# Editing a minibinder against acyl carrier protein

The target is acyl carrier protein from *Cyanidium caldarium*.

Target sequence: MVTKEEILKKVQSIVSEQLGISKEQVLVDSHFTNDLGADSLDNVELVMAIEEEFNIVISDIDAEKISNVREAVEFIIDKINNKANA

Starting binder: SWREIKRAVRRAVREAVERLRRRGERDPEEIRRELQEAILDLYEEAVREEEEEEEEEEDEEERRERRENRERLQRYVERIFEAAHRDYIRELRQ

Co-folded model of the target and the binder:
């Protein structure tokens, strides 16, 4: 029941709240560090907020691969699909 | 609240990094100790407050949520420590 658009909307909300910026500034291709100013501690909190929202686990290795909103959405979709296969 | 705990831990870690930076600390054991101490008191306080709430009114669902909240706090603290430690070590390689 969770659509790609719904996931994107939730991720944009998480990023907006975490970094204190408007949702309109959080674009699909926005790079968390380079475009939105996230530091390493911000990234930890972003990853954990995503884990909590979608009830998934993101390893340290996987977290390093997530640099922008699109990559986060794609990772979440993949994790939700794999969780359903269990 | 979880948001307040995160904000406090983050502030304490950043202050510890700044202290390490001002000293020019390069000893791995001192770096680890400083970062760990920055969050230890906050972690212990959060756990103690959770345990006090547990004693008053709790059903099975509330016990599960409390356990999950403690595990979440543990992961957060560990990840924040690892991120800060990694960044500082990378900075020293300059």
């Amino acid at each position: 029941m969770v659509t790609k658009e719904e996931i994107l909307k939730k991720v944009q909300s998480i990023v907006s709240e975490q970094l204190g910026i408007s949702k309109e500034q959080v674009l699909v291709d926005s790079h968390f560090t380079n475009d939105l100013g996230a530091d390493s501690l911000d990234n930890v909190e972003l990853v954990m907020a995503i884990e909590e929202e979608f009830n998934i686990v993101i390893s340290d290795i996987d977290a390093e691969k997530i640099s922008n909103v699109r990559e986060a959405v794609e990772f979440i979709i993949d994790k939700i699909n794999n969780k359903a296969n269990a | 609240s979880w948001r307040e705990i995160k904000r406090a831990v983050r502030r304490a870690v950043r202050e510890a990094v700044e202290r390490l930076r001002r000293r020019g600390e390069r000893d791995p054991e001192e770096i680890r100790r400083e970062l760990q101490e920055a969050i230890l008191d906050l972690y212990e306080e959060a756990v103690r407050e959770e345990e006090e709430e547990e004693e008053e009114e709790e059903d099975e669902e509330e016990r599960r949520e409390r356990r999950e909240n403690r595990e979440r706090l543990q992961r957060y603290v560990e990840r924040i420590f690892e991120a800060a430690h990694r960044d500082y070590i990378r900075e020293l390689r300059q």

All structures and outcomes here are computed predictions, not measurements.

## Step 1: Glu78Arg

Problem: Binder Glu78, on helix 3, makes no steady target contact. Is Glu78Arg predicted to mature affinity?

Solution: Yes, predicted affinity improves, and the edit enters the parent sequence. Arg78 forms a salt bridge with target Asp60, probably benefiting from the switch to a complementary charge.

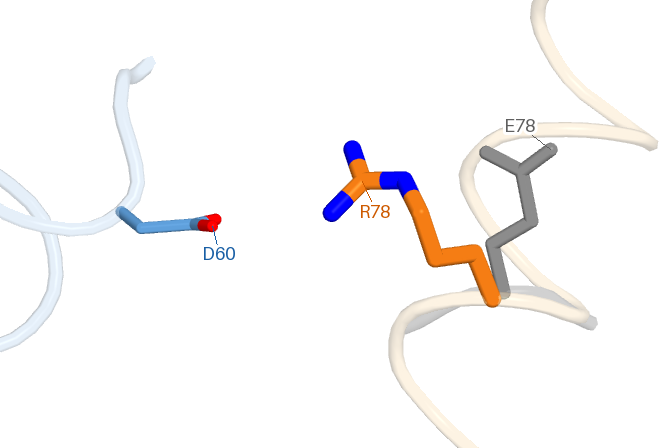
Glu78Arg beside target Asp60, with the old side chain gray, the new one orange and target residues blue. Each close-up shows one of several predicted models, with close polar atoms joined by dashes; the description keeps to bonds found in a majority of the models.

## Step 2: Lys6Leu

Problem: Lys6, on helix 1, grazes target Gln18 and Glu45. What does Lys6Leu do to predicted binding?

Solution: It reduces it. Leu6 packs against target Met48, but binder Tyr76 shifts its hydrogen bond from target Glu45 to Glu51, and binder Ile80 leaves target Val44. The rearrangement may outweigh the new packing.

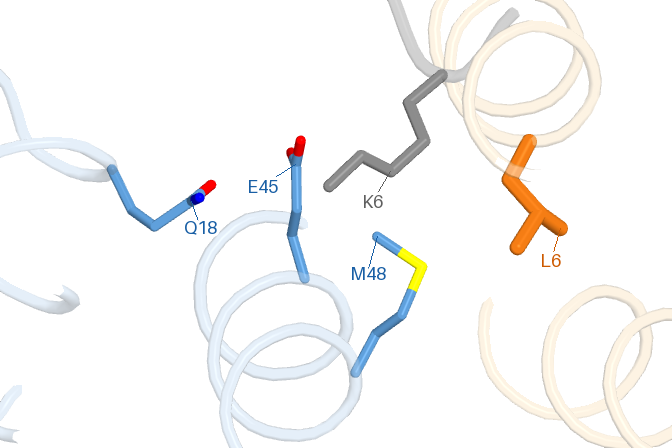
Lys6Leu with target Gln18, Glu45 and Met48.

## Step 3: Asp87Asn

Problem: Asp87, on helix 3, hydrogen-bonds to target Ser40. Is Asp87Asn a poorer predicted binder than the parent sequence?

Solution: Yes. Asn87 holds no steady contact, perhaps because a neutral amide accepts the serine's hydrogen bond less strongly than a carboxylate.

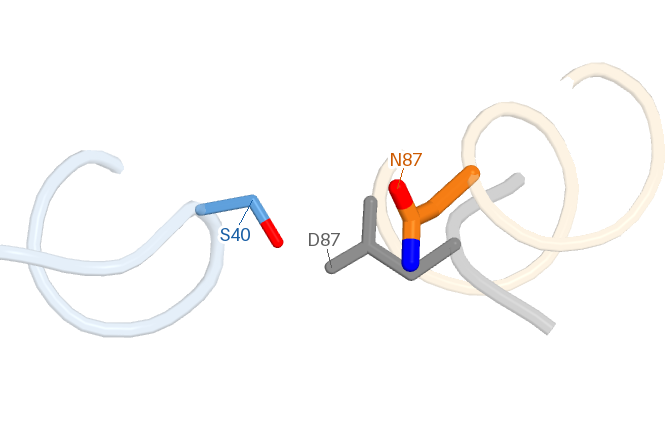
Asp87Asn with target Ser40.

## Step 4: Glu82Met

Problem: Glu82, on helix 3, sits near the like-charged target Asp60. Would Glu82Met be expected to mature affinity?

Solution: No, predicted affinity stays about flat, and the edit is not kept. Met82 only brushes Asp60, suggesting that the repulsion it removes costs little.

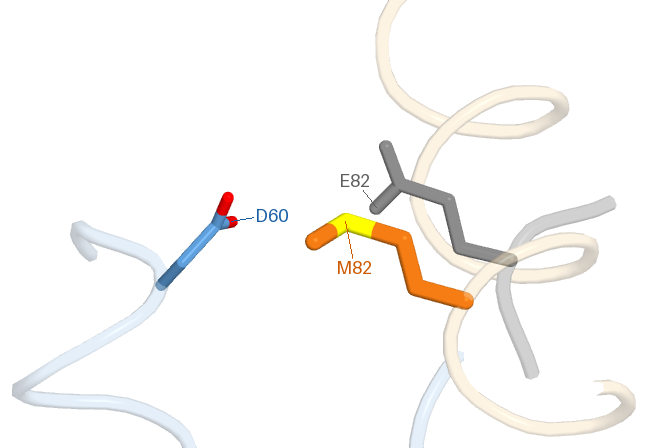
Glu82Met with target Asp60.

## Step 5: Arg10Phe/Arg14Leu/Ala83Glu

Problem: On helix 1, Arg10 forms salt bridges with target Asp39, Asp42 and Glu45, Arg14 pairs with Asp39, and both lie against Leu41. Binder Ala83 grazes target Ser40, Leu41 and Val44. How does Arg10Phe/Arg14Leu/Ala83Glu affect modelled binding?

Solution: It falls sharply, leaving no reliable pose. Hydrophobic side chains probably suit this acidic patch poorly, though no single edit can be blamed.

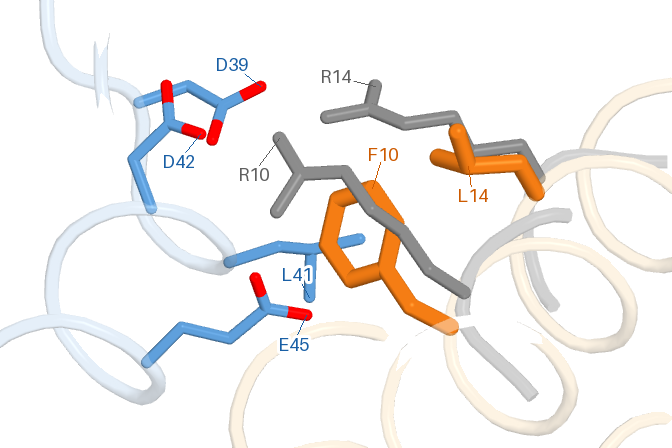
Arg10Phe/Arg14Leu laid onto the earlier pose, with target Asp39, Leu41, Asp42 and Glu45.

## Step 6: Arg79Asn

Problem: Arg79, on helix 3, packs against target Val44 and Met48, pairs with Glu51 and Asp60, and hydrogen-bonds to the Ile58 backbone. Is Arg79Asn a poorer predicted binder?

Solution: Yes, far poorer, and its placement becomes uncertain. Asparagine likely lacks both the reach to cover the hydrophobic residues and the charge to engage the acids.

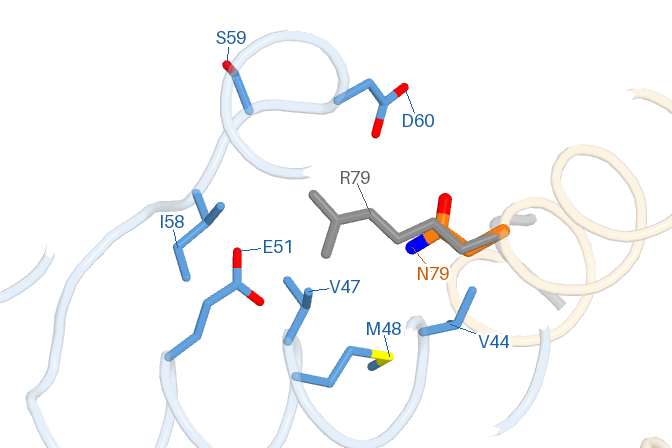
Arg79Asn with target Val44, Met48, Glu51, Ile58 and Asp60.

## Step 7: Arg10Ala/Arg14Gln/Tyr76Lys

Problem: Arg10 and Arg14 engage the acidic patch around target Leu41. Binder Tyr76 hydrogen-bonds to target Glu45 and rests on Glu45 and Met48. Is Arg10Ala/Arg14Gln/Tyr76Lys predicted to mature affinity?

Solution: No, predicted affinity erodes severely, with no dependable pose. Losing salt bridges and aromatic packing together is a plausible cause.

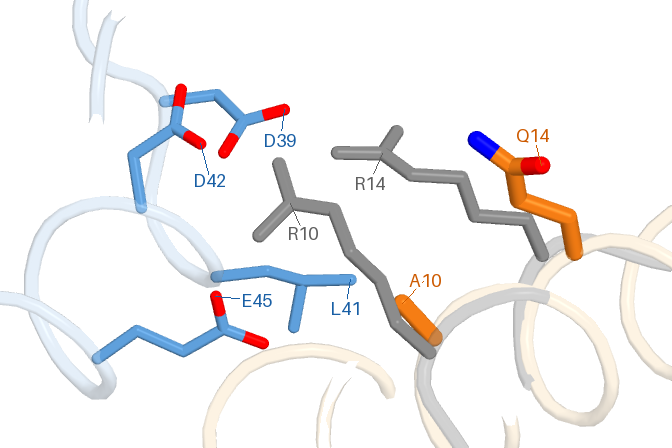
Arg10Ala/Arg14Gln laid onto the earlier pose, with target Asp39, Leu41, Asp42 and Glu45.

## Step 8: Trp2Phe/Glu68Arg/Ile80Met

Problem: Trp2, on helix 1, grazes target Met48 and Glu52. On helix 3, Glu68 has no steady partner, and Ile80 packs against target Leu41 and Val44. What is the predicted consequence of Trp2Phe/Glu68Arg/Ile80Met?

Solution: Enhanced binding, so all three join the parent sequence. Met80 keeps the same partners, while Phe2 brushes target Glu52 and Arg68 target Asn55. Binder Lys6 gains a salt bridge to target Glu52, and binder Arg72 one to Glu51. These may help, but no edit can claim the credit alone.

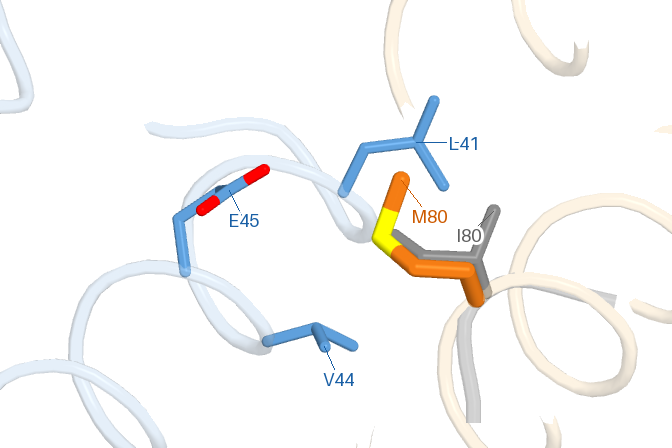
Ile80Met with target Leu41, Val44 and Glu45.

## Step 9: Arg68Trp/Arg72Leu/Arg79Met

Problem: Arg68 grazes target Asn55. Arg72 packs against target Met48, Glu51 and Glu52, pairing with Glu51 and hydrogen-bonding to Asn55. Arg79 reaches from target Val44 to Asp60. Is Arg68Trp/Arg72Leu/Arg79Met a poorer predicted binder?

Solution: Yes, by a wide margin, and no trustworthy pose emerges. Hydrophobic replacements presumably cannot make up for three positive charges removed from helix 3.

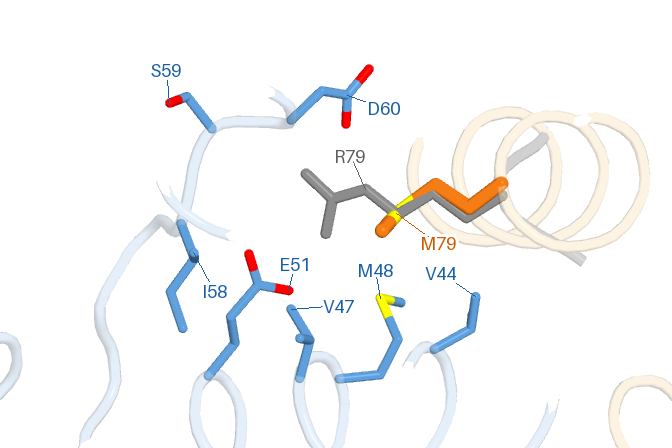
Arg79Met with target Val44, Met48, Glu51, Ile58 and Asp60.

## Step 10: Lys6Leu

Problem: Lys6 now forms a salt bridge with target Glu52. Would Lys6Leu be expected to mature affinity in this background?

Solution: No, predicted affinity erodes. Leu6 settles on target Met48 and binder Arg3 takes over Glu52, but binder Tyr76 loses its hydrogen bond to target Glu45. As in step 2, leucine seems to unsettle its neighbours.

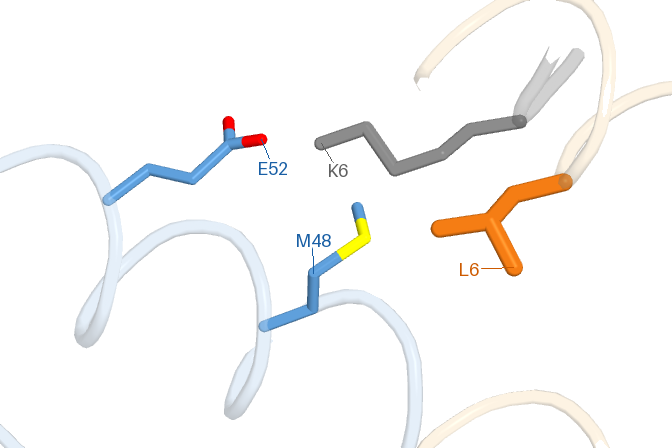
Lys6Leu with target Met48 and Glu52.

## Step 11: Arg14Glu

Problem: Arg14 pairs with target Asp39 and Asp42 and lies against Leu41. What does Arg14Glu do to predicted binding?

Solution: It enhances it, and the parent sequence adopts the edit. Glu14 still packs against Leu41, while binder Arg10 regains contacts with target Asp39 and Leu41. One helical turn away, glutamate may position Arg10 better than a competing arginine does.

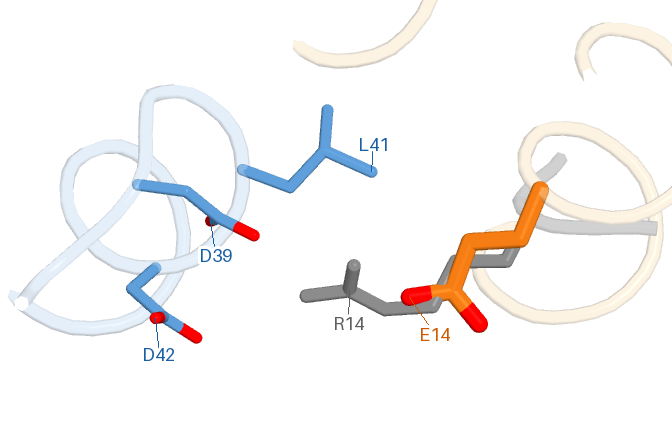
Arg14Glu with target Asp39, Leu41 and Asp42.

## Step 12: Glu15Gly

Problem: Glu15, on helix 1, has no steady target contact. Is Glu15Gly a poorer predicted binder?

Solution: No, it is roughly equivalent, and the parent sequence stands. Gly15 makes no steady contact either, which probably explains the indifference.

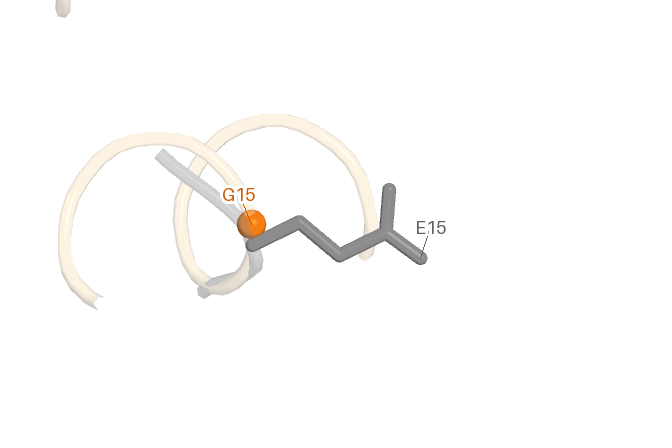
Glu15Gly, with no target residue close enough to draw.

## Step 13: Lys6Leu/Arg21Ala/Asn69His

Problem: Lys6 pairs with target Glu52, while binder Arg21 and Asn69 lack steady target contacts. Is Lys6Leu/Arg21Ala/Asn69His predicted to mature affinity?

Solution: No, predicted affinity drops. Ala21 and His69 find no partners. Leu6 again contacts target Met48, which binder Arg79 releases. Earlier steps make Lys6Leu the likeliest cause.

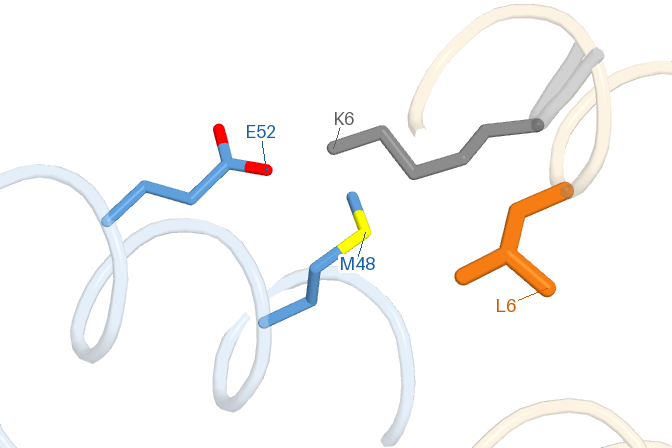
Lys6Leu with target Met48 and Glu52.

## Step 14: Lys6Leu/Arg72Met/Ala84Val

Problem: Lys6 and Arg72 pair with target Glu52 and Glu51, respectively, and Ala84, on helix 3, grazes target Leu41. How does Lys6Leu/Arg72Met/Ala84Val affect modelled binding?

Solution: It is greatly reduced. Leu6 and Met72 pack against target Met48, and Val84 against Leu41. The pose shifts, however, and binder Arg79 loses target Met48 and Glu51. Trading salt bridges for hydrophobic contact appears costly here.

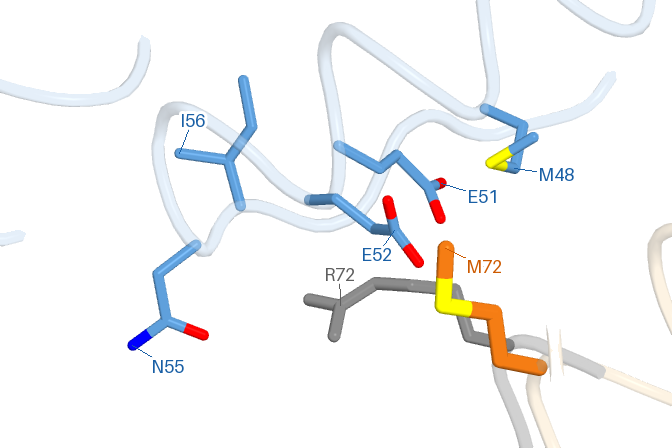
Arg72Met with target Met48, Glu51, Glu52 and Asn55.

## Step 15: Arg3Gln/Asp59Ser/Ala84Val

Problem: Binder Arg3, on helix 1, and Asp59, in a loop, have no steady target partners, and Ala84 grazes target Leu41. Is Arg3Gln/Asp59Ser/Ala84Val a poorer predicted binder?

Solution: Yes. Gln3 hydrogen-bonds to target Glu52, Val84 packs against Leu41, and Ser59 stays unengaged. These added contacts do not explain the decline.

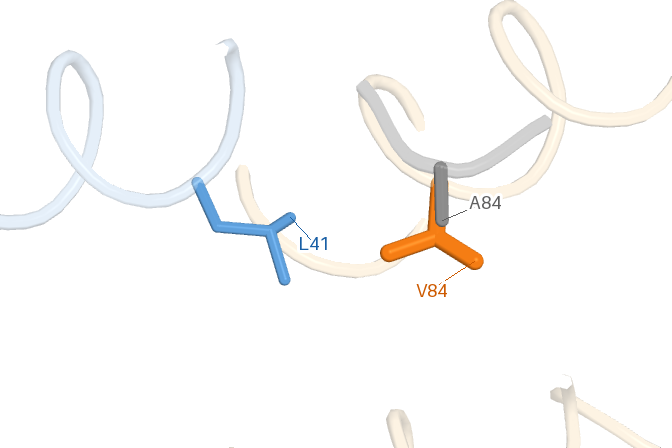
Ala84Val with target Leu41.

## Step 16: Arg10Glu/Glu14Gln/Ala84Val

Problem: Arg10 pairs with target Asp39, Asp42 and Glu45, while binder Glu14 packs against target Leu41 and Ala84 grazes it. Would Arg10Glu/Glu14Gln/Ala84Val be expected to mature affinity?

Solution: No, predicted affinity collapses and the pose is uncertain. Glu10 would face three acids, making repulsion a likely contributor, although the edit is not isolated.

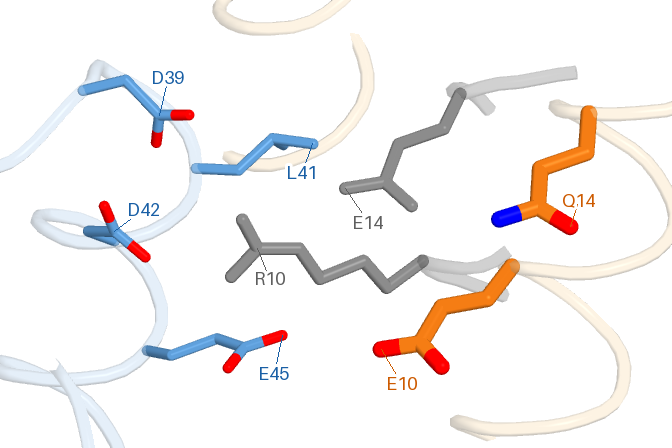
Arg10Glu/Glu14Gln with target Asp39, Leu41, Asp42 and Glu45.

## Step 17: Pro28Val

Problem: Pro28, on helix 2, makes no steady target contact. What is the predicted consequence of Pro28Val?

Solution: Much reduced binding. Val28 also stays clear of the target, yet binder Arg10 loses target Asp39 and binder Glu14 leaves target Leu41. The effect looks indirect, perhaps through altered helix arrangement.

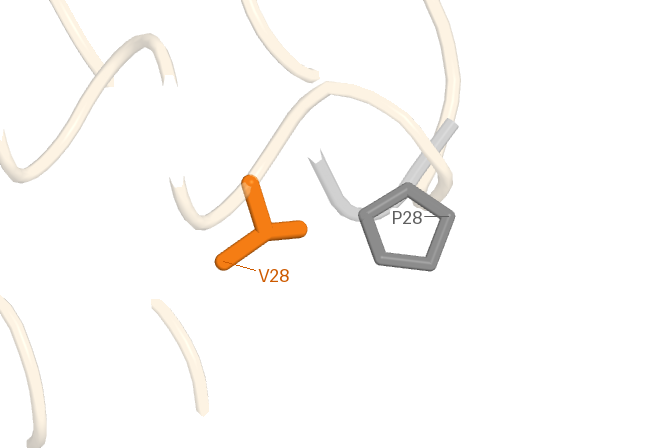
Pro28Val, with the old binder laid onto the new pose and no target residue close enough to draw.

## What this target wants

The best design comes from step 11 and carries Trp2Phe/Arg14Glu/Glu68Arg/Glu78Arg/Ile80Met. It is predicted to bind far better than the start, with a confidently modelled interface.

Final binder: SFREIKRAVRRAVEEAVERLRRRGERDPEEIRRELQEAILDLYEEAVREEEEEEEEEEDEEERRERRRNRERLQRYVRRMFEAAHRDYIRELRQ

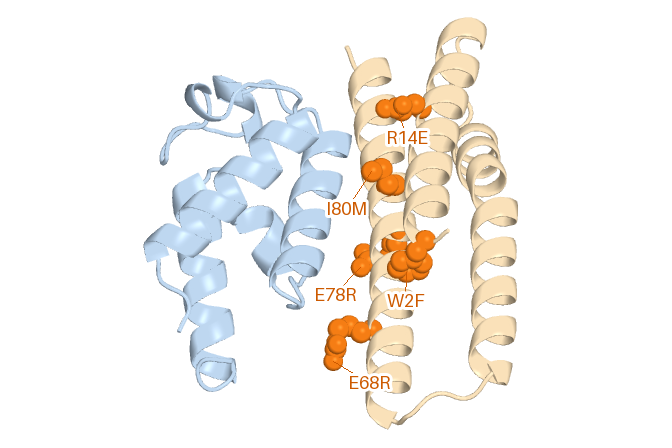
The final complex, with the target pale blue, the binder pale orange and side chains that differ from the start as orange spheres.

The predictions favor long, positive side chains facing the target's acids. On helix 1, binder Arg10 engages target Asp39, Asp42 and Glu45, and binder Lys6 meets target Glu52. On helix 3, binder Arg72, Arg75 and Arg79 surround target Glu51, while binder Arg78 and Arg79 reach target Asp60.

Between these charges, the target's Leu41, Val44 and Met48 are covered by binder Tyr76, Met80 and the arginine stems. Acids have a place too: the predictions prefer glutamate to arginine at binder position 14, and aspartate to asparagine at 87, opposite target Ser40.

They disfavor leucine at binder position 6, shortening Arg79 to asparagine, and replacing Pro28 with valine. Every variant lacking Arg10 or Arg72, or carrying Val84, also fares worse, though always alongside other edits. Extra hydrophobic contact is not favored when it costs the surrounding salt bridges and hydrogen bonds.